# Reading a nanobody interface on ThiS

A phenylalanine stands out on a β-strand of ThiS, a thiamine biosynthesis protein from Acidianus, and the long CDR3 of our nanobody gathers around it. Every structure and binding effect here is computed; nothing has been measured.

Target: MKIKIFLLKENLVKEMEMPNNSKVKDLIKALGFTVQGTVVLRDGTPIVEEENLMPEDKITVILTATGG

Starting nanobody: DVQLVESGGGLVQPGGSLRLSCAASGRTSDIVLMGWFRQAPGKAREFVVAISRNGHTVDAVSLEGRFTISRDNAKNTVYLQINSLRPEDTAVYYCASLEWYWGGDWEDAKPNMYWGQGTLVTVSS

The two are predicted to dock like this:
Amino acid sequence: MKIKIFLLKENLVKEMEMPNNSKVKDLIKALGFTVQGTVVLRDGTPIVEEENLMPEDKITVILTATGG
Amino acid sequence: DVQLVESGGGLVQPGGSLRLSCAASGRTSDIVLMGWFRQAPGKAREFVVAISRNGHTVDAVSLEGRFTISRDNAKNTVYLQINSLRPEDTAVYYCASLEWYWGGDWEDAKPNMYWGQGTLVTVSS
């Protein structure tokens, strides 16, 4: 499935192919981030790491931890 | 399009407090997130805090809750309350807004970030 991702801190848009039934936590790991240090929004609404991604999702990713 | 106007910056002593304001005008109905970034001289711009349309707030963990965002929906205005100010908080603080859709079709959807001109906060003993 295809999704669009806006990396807020980087001001960068990515389009990614993810396996069907992928979850938010799978996306976070694929981007190289940690679940604890990341907030994910769907259309500006927060979604939790166990939620399924949907085809053609519009995702905003916010890194909340600046360490590392 | 969206215009953002910050105010409230200035010179403060360590341990003090400051309240910044950001008024949004123009086409504000598609804004899904408003927030604050800051940039110290010679440093990269960094995320501080944001508030979603639904009222959910997100802040940088390293700021330890000293930065509180609030919103007045009637005025399309967000506020940043900064408490227990430290010299390392010295920076230009930028208001930002995010809208996700410019059109109705996912193939053409893209995020649009709008930025204010910034307001300087200086913390000096």

Numbering runs sequentially along each chain, without an antibody scheme. That phenylalanine is target F6, surrounded by binder L98, W100, P111 and M113. Binder CDR1 and CDR2 meet the target around V39 to P46, while framework F37 and F47 cover target L8. All mutations are in the binder, and each mutant is compared with the template, the best design so far.

## V32T, L33V, S52A, P111T

What is the predicted verdict on these mutations?

Result: Strongly detrimental, so the template stays. In the template, V32 meets target D43 and G44, L33 meets L41, S52 grazes G44, and P111 rests against F6 and V13. The mutant has no reliable pose; smaller or more polar side chains may weaken these contacts.

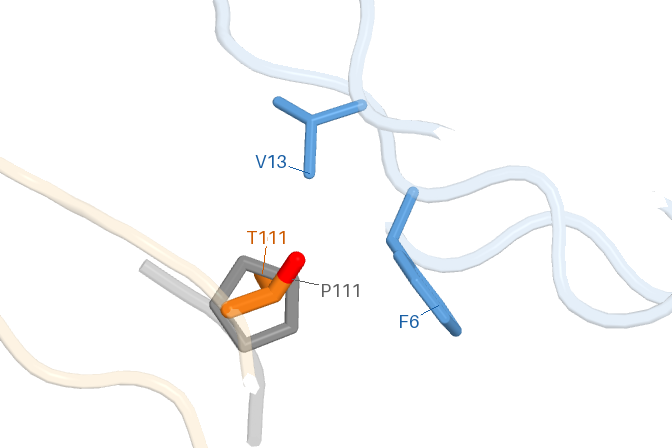
P111T beside target F6 and V13, with the old side chain gray, the new one orange and target residues blue. Only one of the repeated predictions is pictured each time, with dashes for its possible hydrogen bonds; the text follows the consensus of the predictions, so the two can differ.

## V32Q, L33I, Y101W, W106M

How does this set alter the modelled interaction?

Result: It is diminished, and we keep the template. W106 normally lies among target K2, I3, K4, E15, E56 and K58, hydrogen bonding to K4 and the E56 backbone. Methionine lacks its broad ring and ring NH, a plausible cost, though the mutant cannot be placed with confidence.

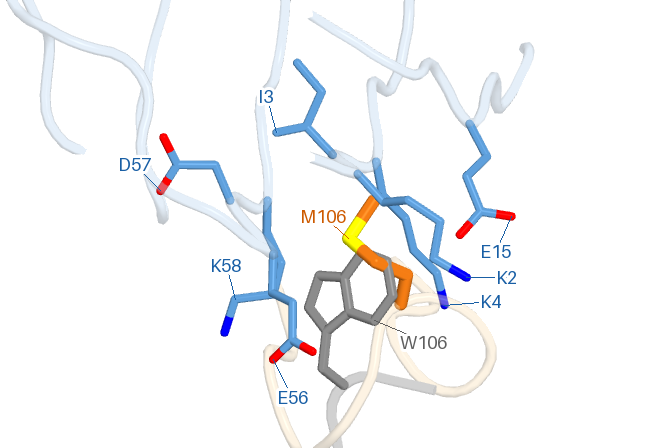
W106M laid onto the template's pose, near target K4, E15, E56 and K58.

## V32P, Y101W, W106Y, P111E

What happens to predicted recognition of the target?

Result: It worsens greatly, and the mutant is dropped. Its pose is uncertain, so we can only infer causes. Tyrosine may not fill the space W106 occupies, and P111E brings charge to hydrophobic target F6 and V13.

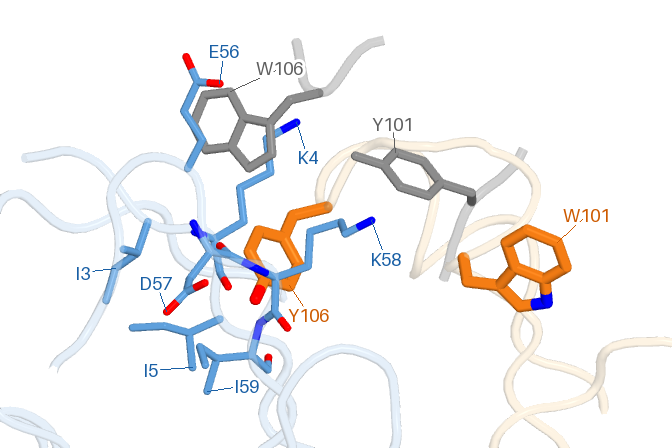
W106Y and Y101W laid onto the template's pose, near target K4, E56 and K58.

## V32I, H56F

Would this pair be a gain or a loss for predicted binding?

Result: A gain, and both mutations enter the template. I32 keeps target D43 and G44. In CDR2, histidine met only P46, whereas F56 also reaches V39 and L41, suggesting that a nonpolar ring suits this patch. Binder V58 gains target I62, although N54 loses its hydrogen bond to target T45.

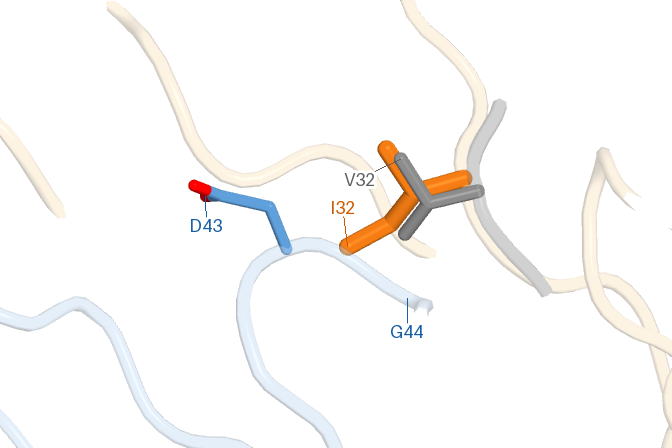
V32I beside target D43 and G44.

## Y101R, W102S, K110R, M113L

If you tried these, what would you expect for binding?

Result: A predicted improvement, and all are carried forward. L113 keeps methionine's contacts with target F6 and L8 and adds N11. The other mutated CDR3 positions have no lasting target contact before or after, so the source of the gain is unclear.

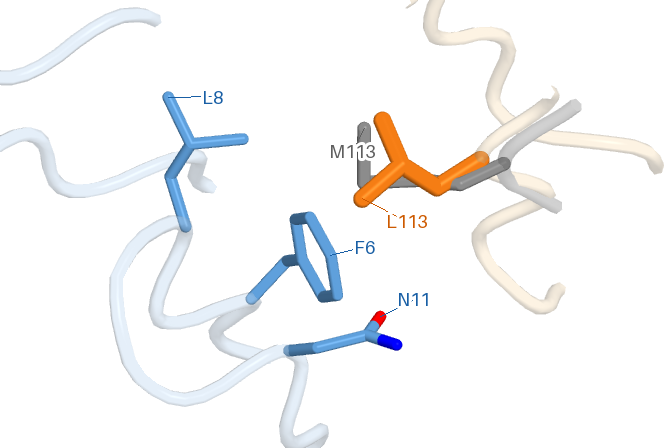
M113L beside target F6, L8 and N11.

## L98G, P111Q, L113T

Do these mutations help or hurt modelled binding?

Result: They hurt badly, and the template stands. All three original residues touch target F6. Removing one side chain and making the others polar probably dismantles its hydrophobic cover, though no dependable pose emerges.

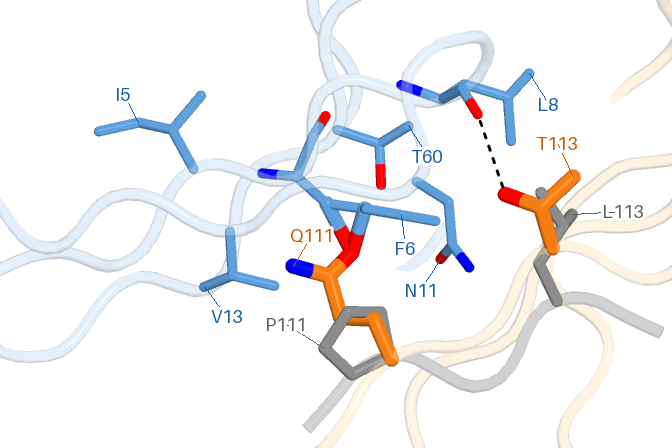
L113T and P111Q near target F6, L8 and V13.

## S52T, N54S, N112I

What verdict does the prediction give here?

Result: Beneficial, making this the template. S52 only brushed target G44, while T52, with its extra methyl, meets L41, which binder F56 relinquishes. S54 gives up faint contacts with target G44 to P46, and position 112 stays off the interface. T52 may contribute, but it is not tested alone.

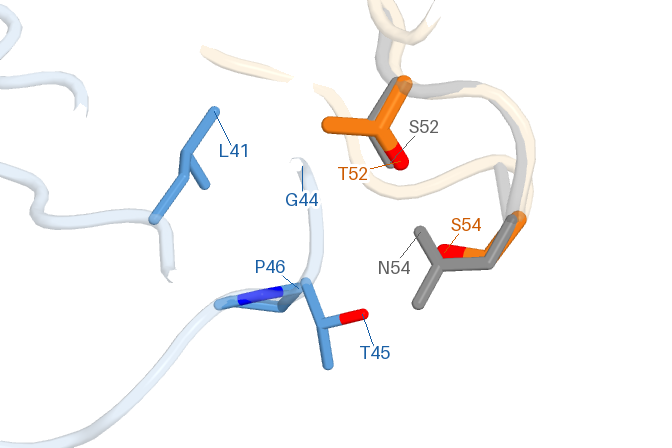
S52T and N54S near target L41, G44, T45 and P46.

## F56V, D108E, P111I

How is the computed interaction affected?

Result: It is greatly diminished, so nothing is kept. V56 holds target P46 but no longer reaches V39. I111 retains F6 and V13, yet binder L113 loses F6 and L8, perhaps because replacing rigid proline reshapes CDR3. Position 108 still only grazes target K4.

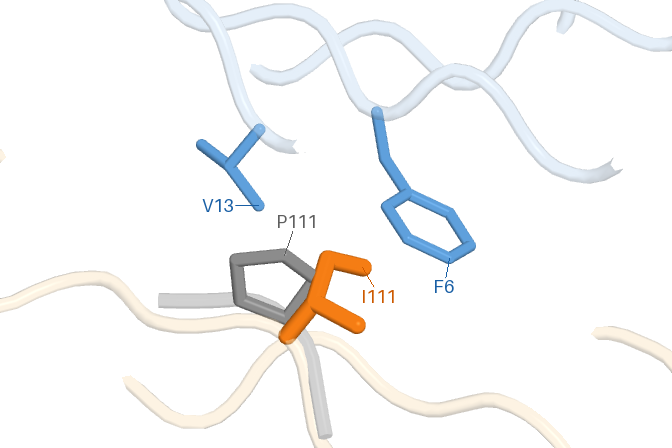
P111I beside target F6 and V13.

## F56Q, W106R, P111W

How do these alter recognition in the model?

Result: Recognition worsens sharply, and the template remains. R106 loses all of tryptophan's steady contacts, possibly repelled by the target's lysines, and Q56 loses V39. W111 spreads onto target K4, I5 and K58 and hydrogen bonds to T60, but the pose shifts. One residue's new contacts need not mean a better interface.

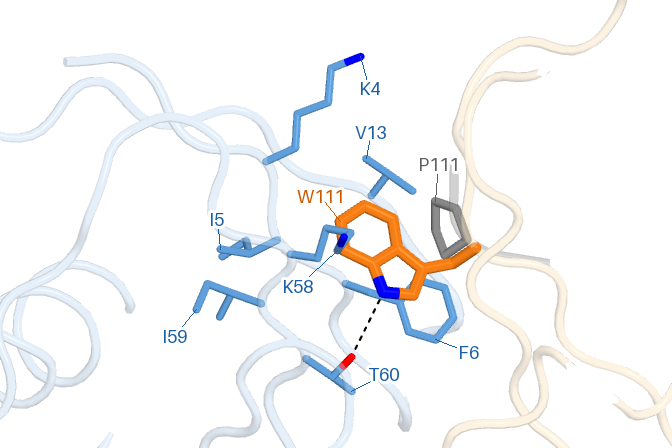
P111W among target K4, F6, V13, K58 and T60.

## L33M, T52I, P111V, L113G

Should we expect a gain or a loss?

Result: A large predicted loss, leaving the template unchanged. No trustworthy pose is found. Glycine removes the side chain covering target F6 and L8, while the mutations at 33 and 52 may crowd target L41.

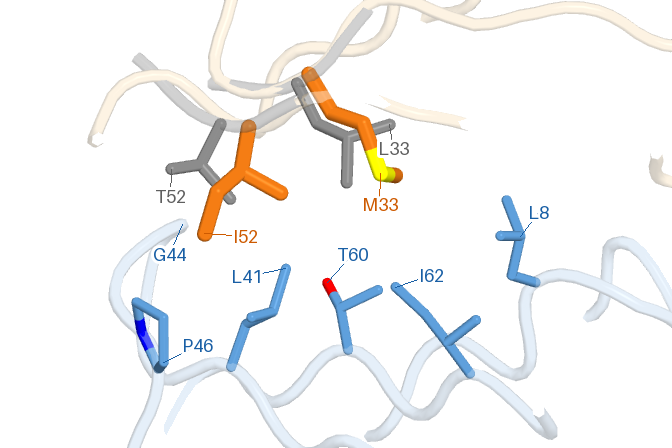
T52I and L33M near target L41 and I62.

## I32L, D108P, A109V

What outcome would you anticipate from these?

Result: A predicted decline, so we pass on them. L32 keeps target D43 but loses G44. V109 adds K58, yet binder W106 loses target K2, I3 and its backbone hydrogen bond to K4. Proline at 108 may distort this stretch of CDR3.

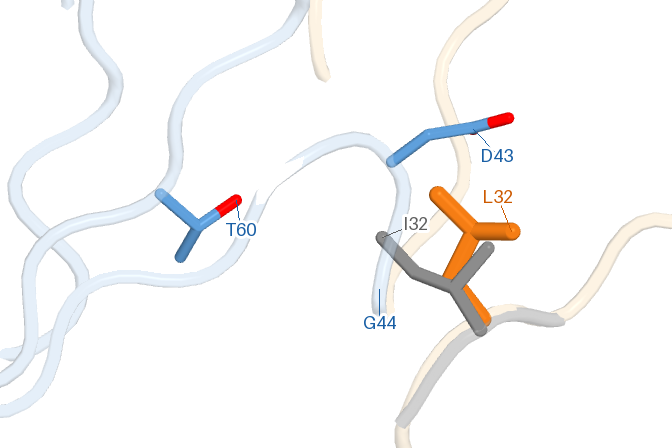
I32L near target D43 and G44.

## D59N, L98Y, W100Y, D108E

Is predicted binding helped or hurt?

Result: Badly hurt, and the template holds. Y98 adds target L8 and a hydrogen bond to T60. But Y100 keeps only K58, losing tryptophan's contacts with K4 and F6 and its own bond to T60. The smaller ring seemingly cannot span these strands. Positions 59 and 108 remain marginal.

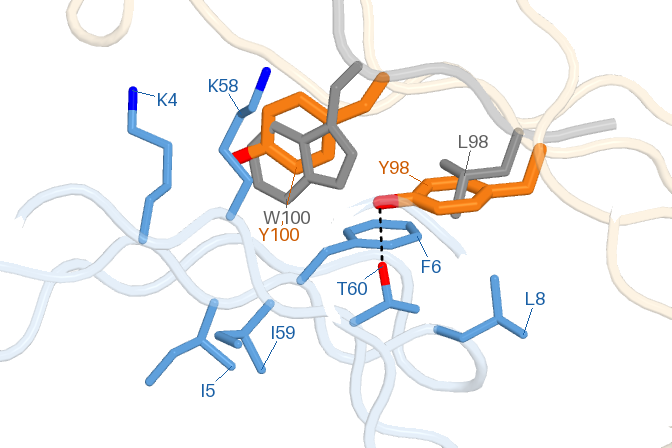
W100Y and L98Y near target K4, F6, K58 and T60.

## V58W, W100Q, L113T

And the computed verdict on this set?

Result: Highly detrimental, so it is discarded. W58 adds target T64, but Q100 loses K4, F6 and T60, and T113 keeps only L8. The binder shifts, plausibly because target F6 has lost much of its nonpolar cover.

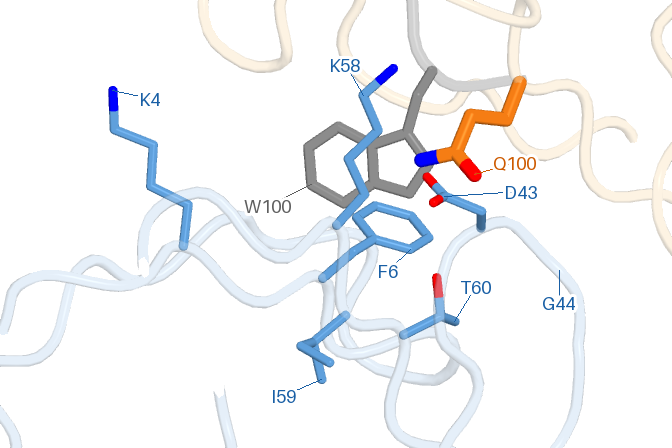
W100Q near target K4, F6, K58 and T60.

## R53K, G103S, L113M

What do these do to the predicted interaction?

Result: It is enhanced, giving a new template. M113 touches target F6 and L8 just as leucine did, positions 53 and 103 stay clear of the target, and binder L33 firms up against L41. These contacts hardly explain the gain. Both leucine and methionine appear acceptable at 113.

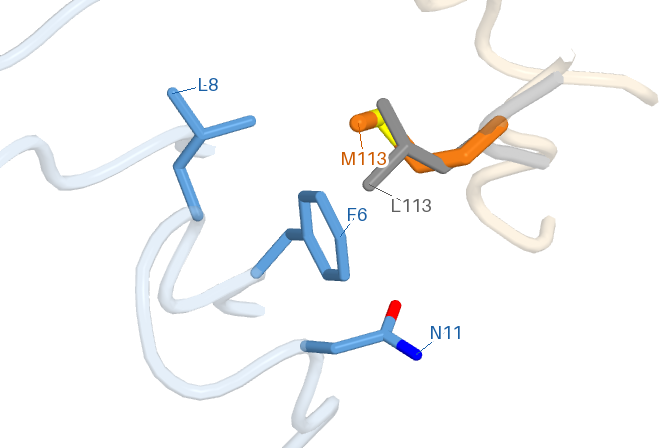
L113M beside target F6, L8 and N11.

## F56L, L98Y, E107Y

How does modelled recognition respond?

Result: It worsens greatly, and we retain the template. Y98 adds a hydrogen bond to target T60, and Y107 removes a like charge near E15. However, L56 loses target V39, binder L33 loses L41, and framework V61 loses its backbone hydrogen bond to T64. These losses apparently outweigh the attractive local changes.

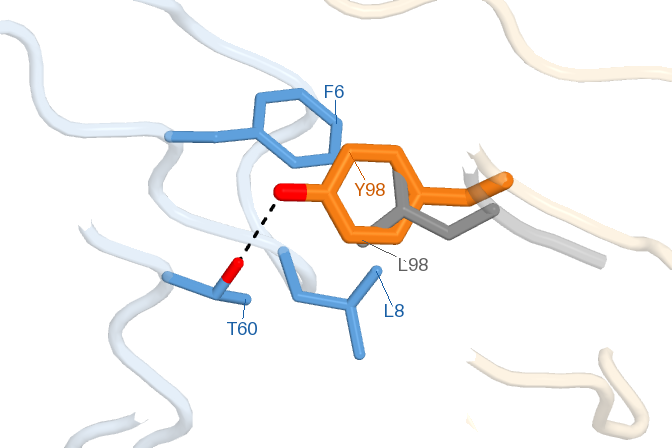
L98Y beside target F6, L8 and T60.

## F56R, V58M, L98R, W100I

Is this a gain or a loss for computed binding?

Result: A large loss, and the template survives. No convincing pose forms. The arginines would bring charge to target V39 and F6, and isoleucine cannot reproduce W100's hydrogen bond to target T60.

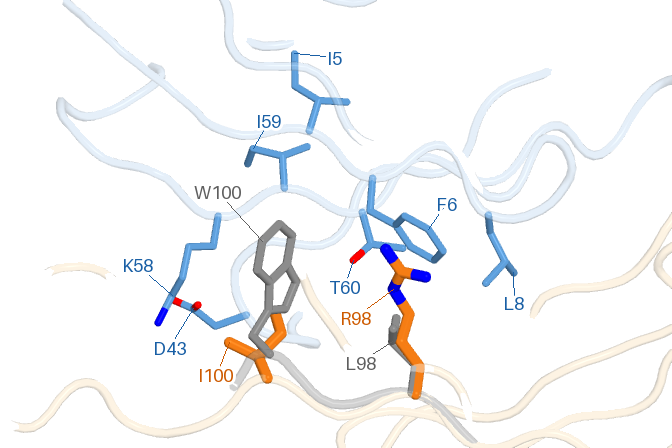
L98R and W100I laid onto the template's pose, near target F6, K58 and T60.

## What ThiS wants from a binder

The best design is the template left by R53K, G103S and L113M. Its modelled interface is confident, and its predicted binding is far better than at the start. It carries V32I, S52T, R53K, N54S, H56F, Y101R, W102S, G103S, K110R and N112I.

Final nanobody: DVQLVESGGGLVQPGGSLRLSCAASGRTSDIILMGWFRQAPGKAREFVVAITKSGFTVDAVSLEGRFTISRDNAKNTVYLQINSLRPEDTAVYYCASLEWRSSGDWEDARPIMYWGQGTLVTVSS

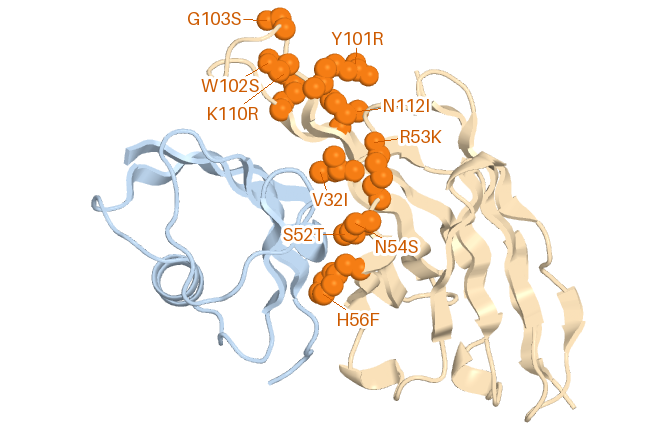
The final complex, with the target pale blue, the binder pale orange and side chains that differ from the start as orange spheres.

Because mutations come in groups, each preference is an inference. The predictions favor nonpolar cover for target F6, L8 and V13, supplied by binder L98, P111 and methionine or leucine at 113, with framework F37 and F47 against L8. They favor tryptophans at 100 and 106, whose broad rings lie along target K4 and K58 and can donate hydrogen bonds, together with a CDR3 backbone that bonds to K4.

Across the site, they favor F56 and V58 against target V39, P46 and I62, L33 and T52 against L41, I32 against D43 and G44, and the backbone bond from V61 to target T64. They disfavor replacing either tryptophan, F56 or P111, putting proline at 108, and bringing glycine or polar side chains to the cluster around target F6.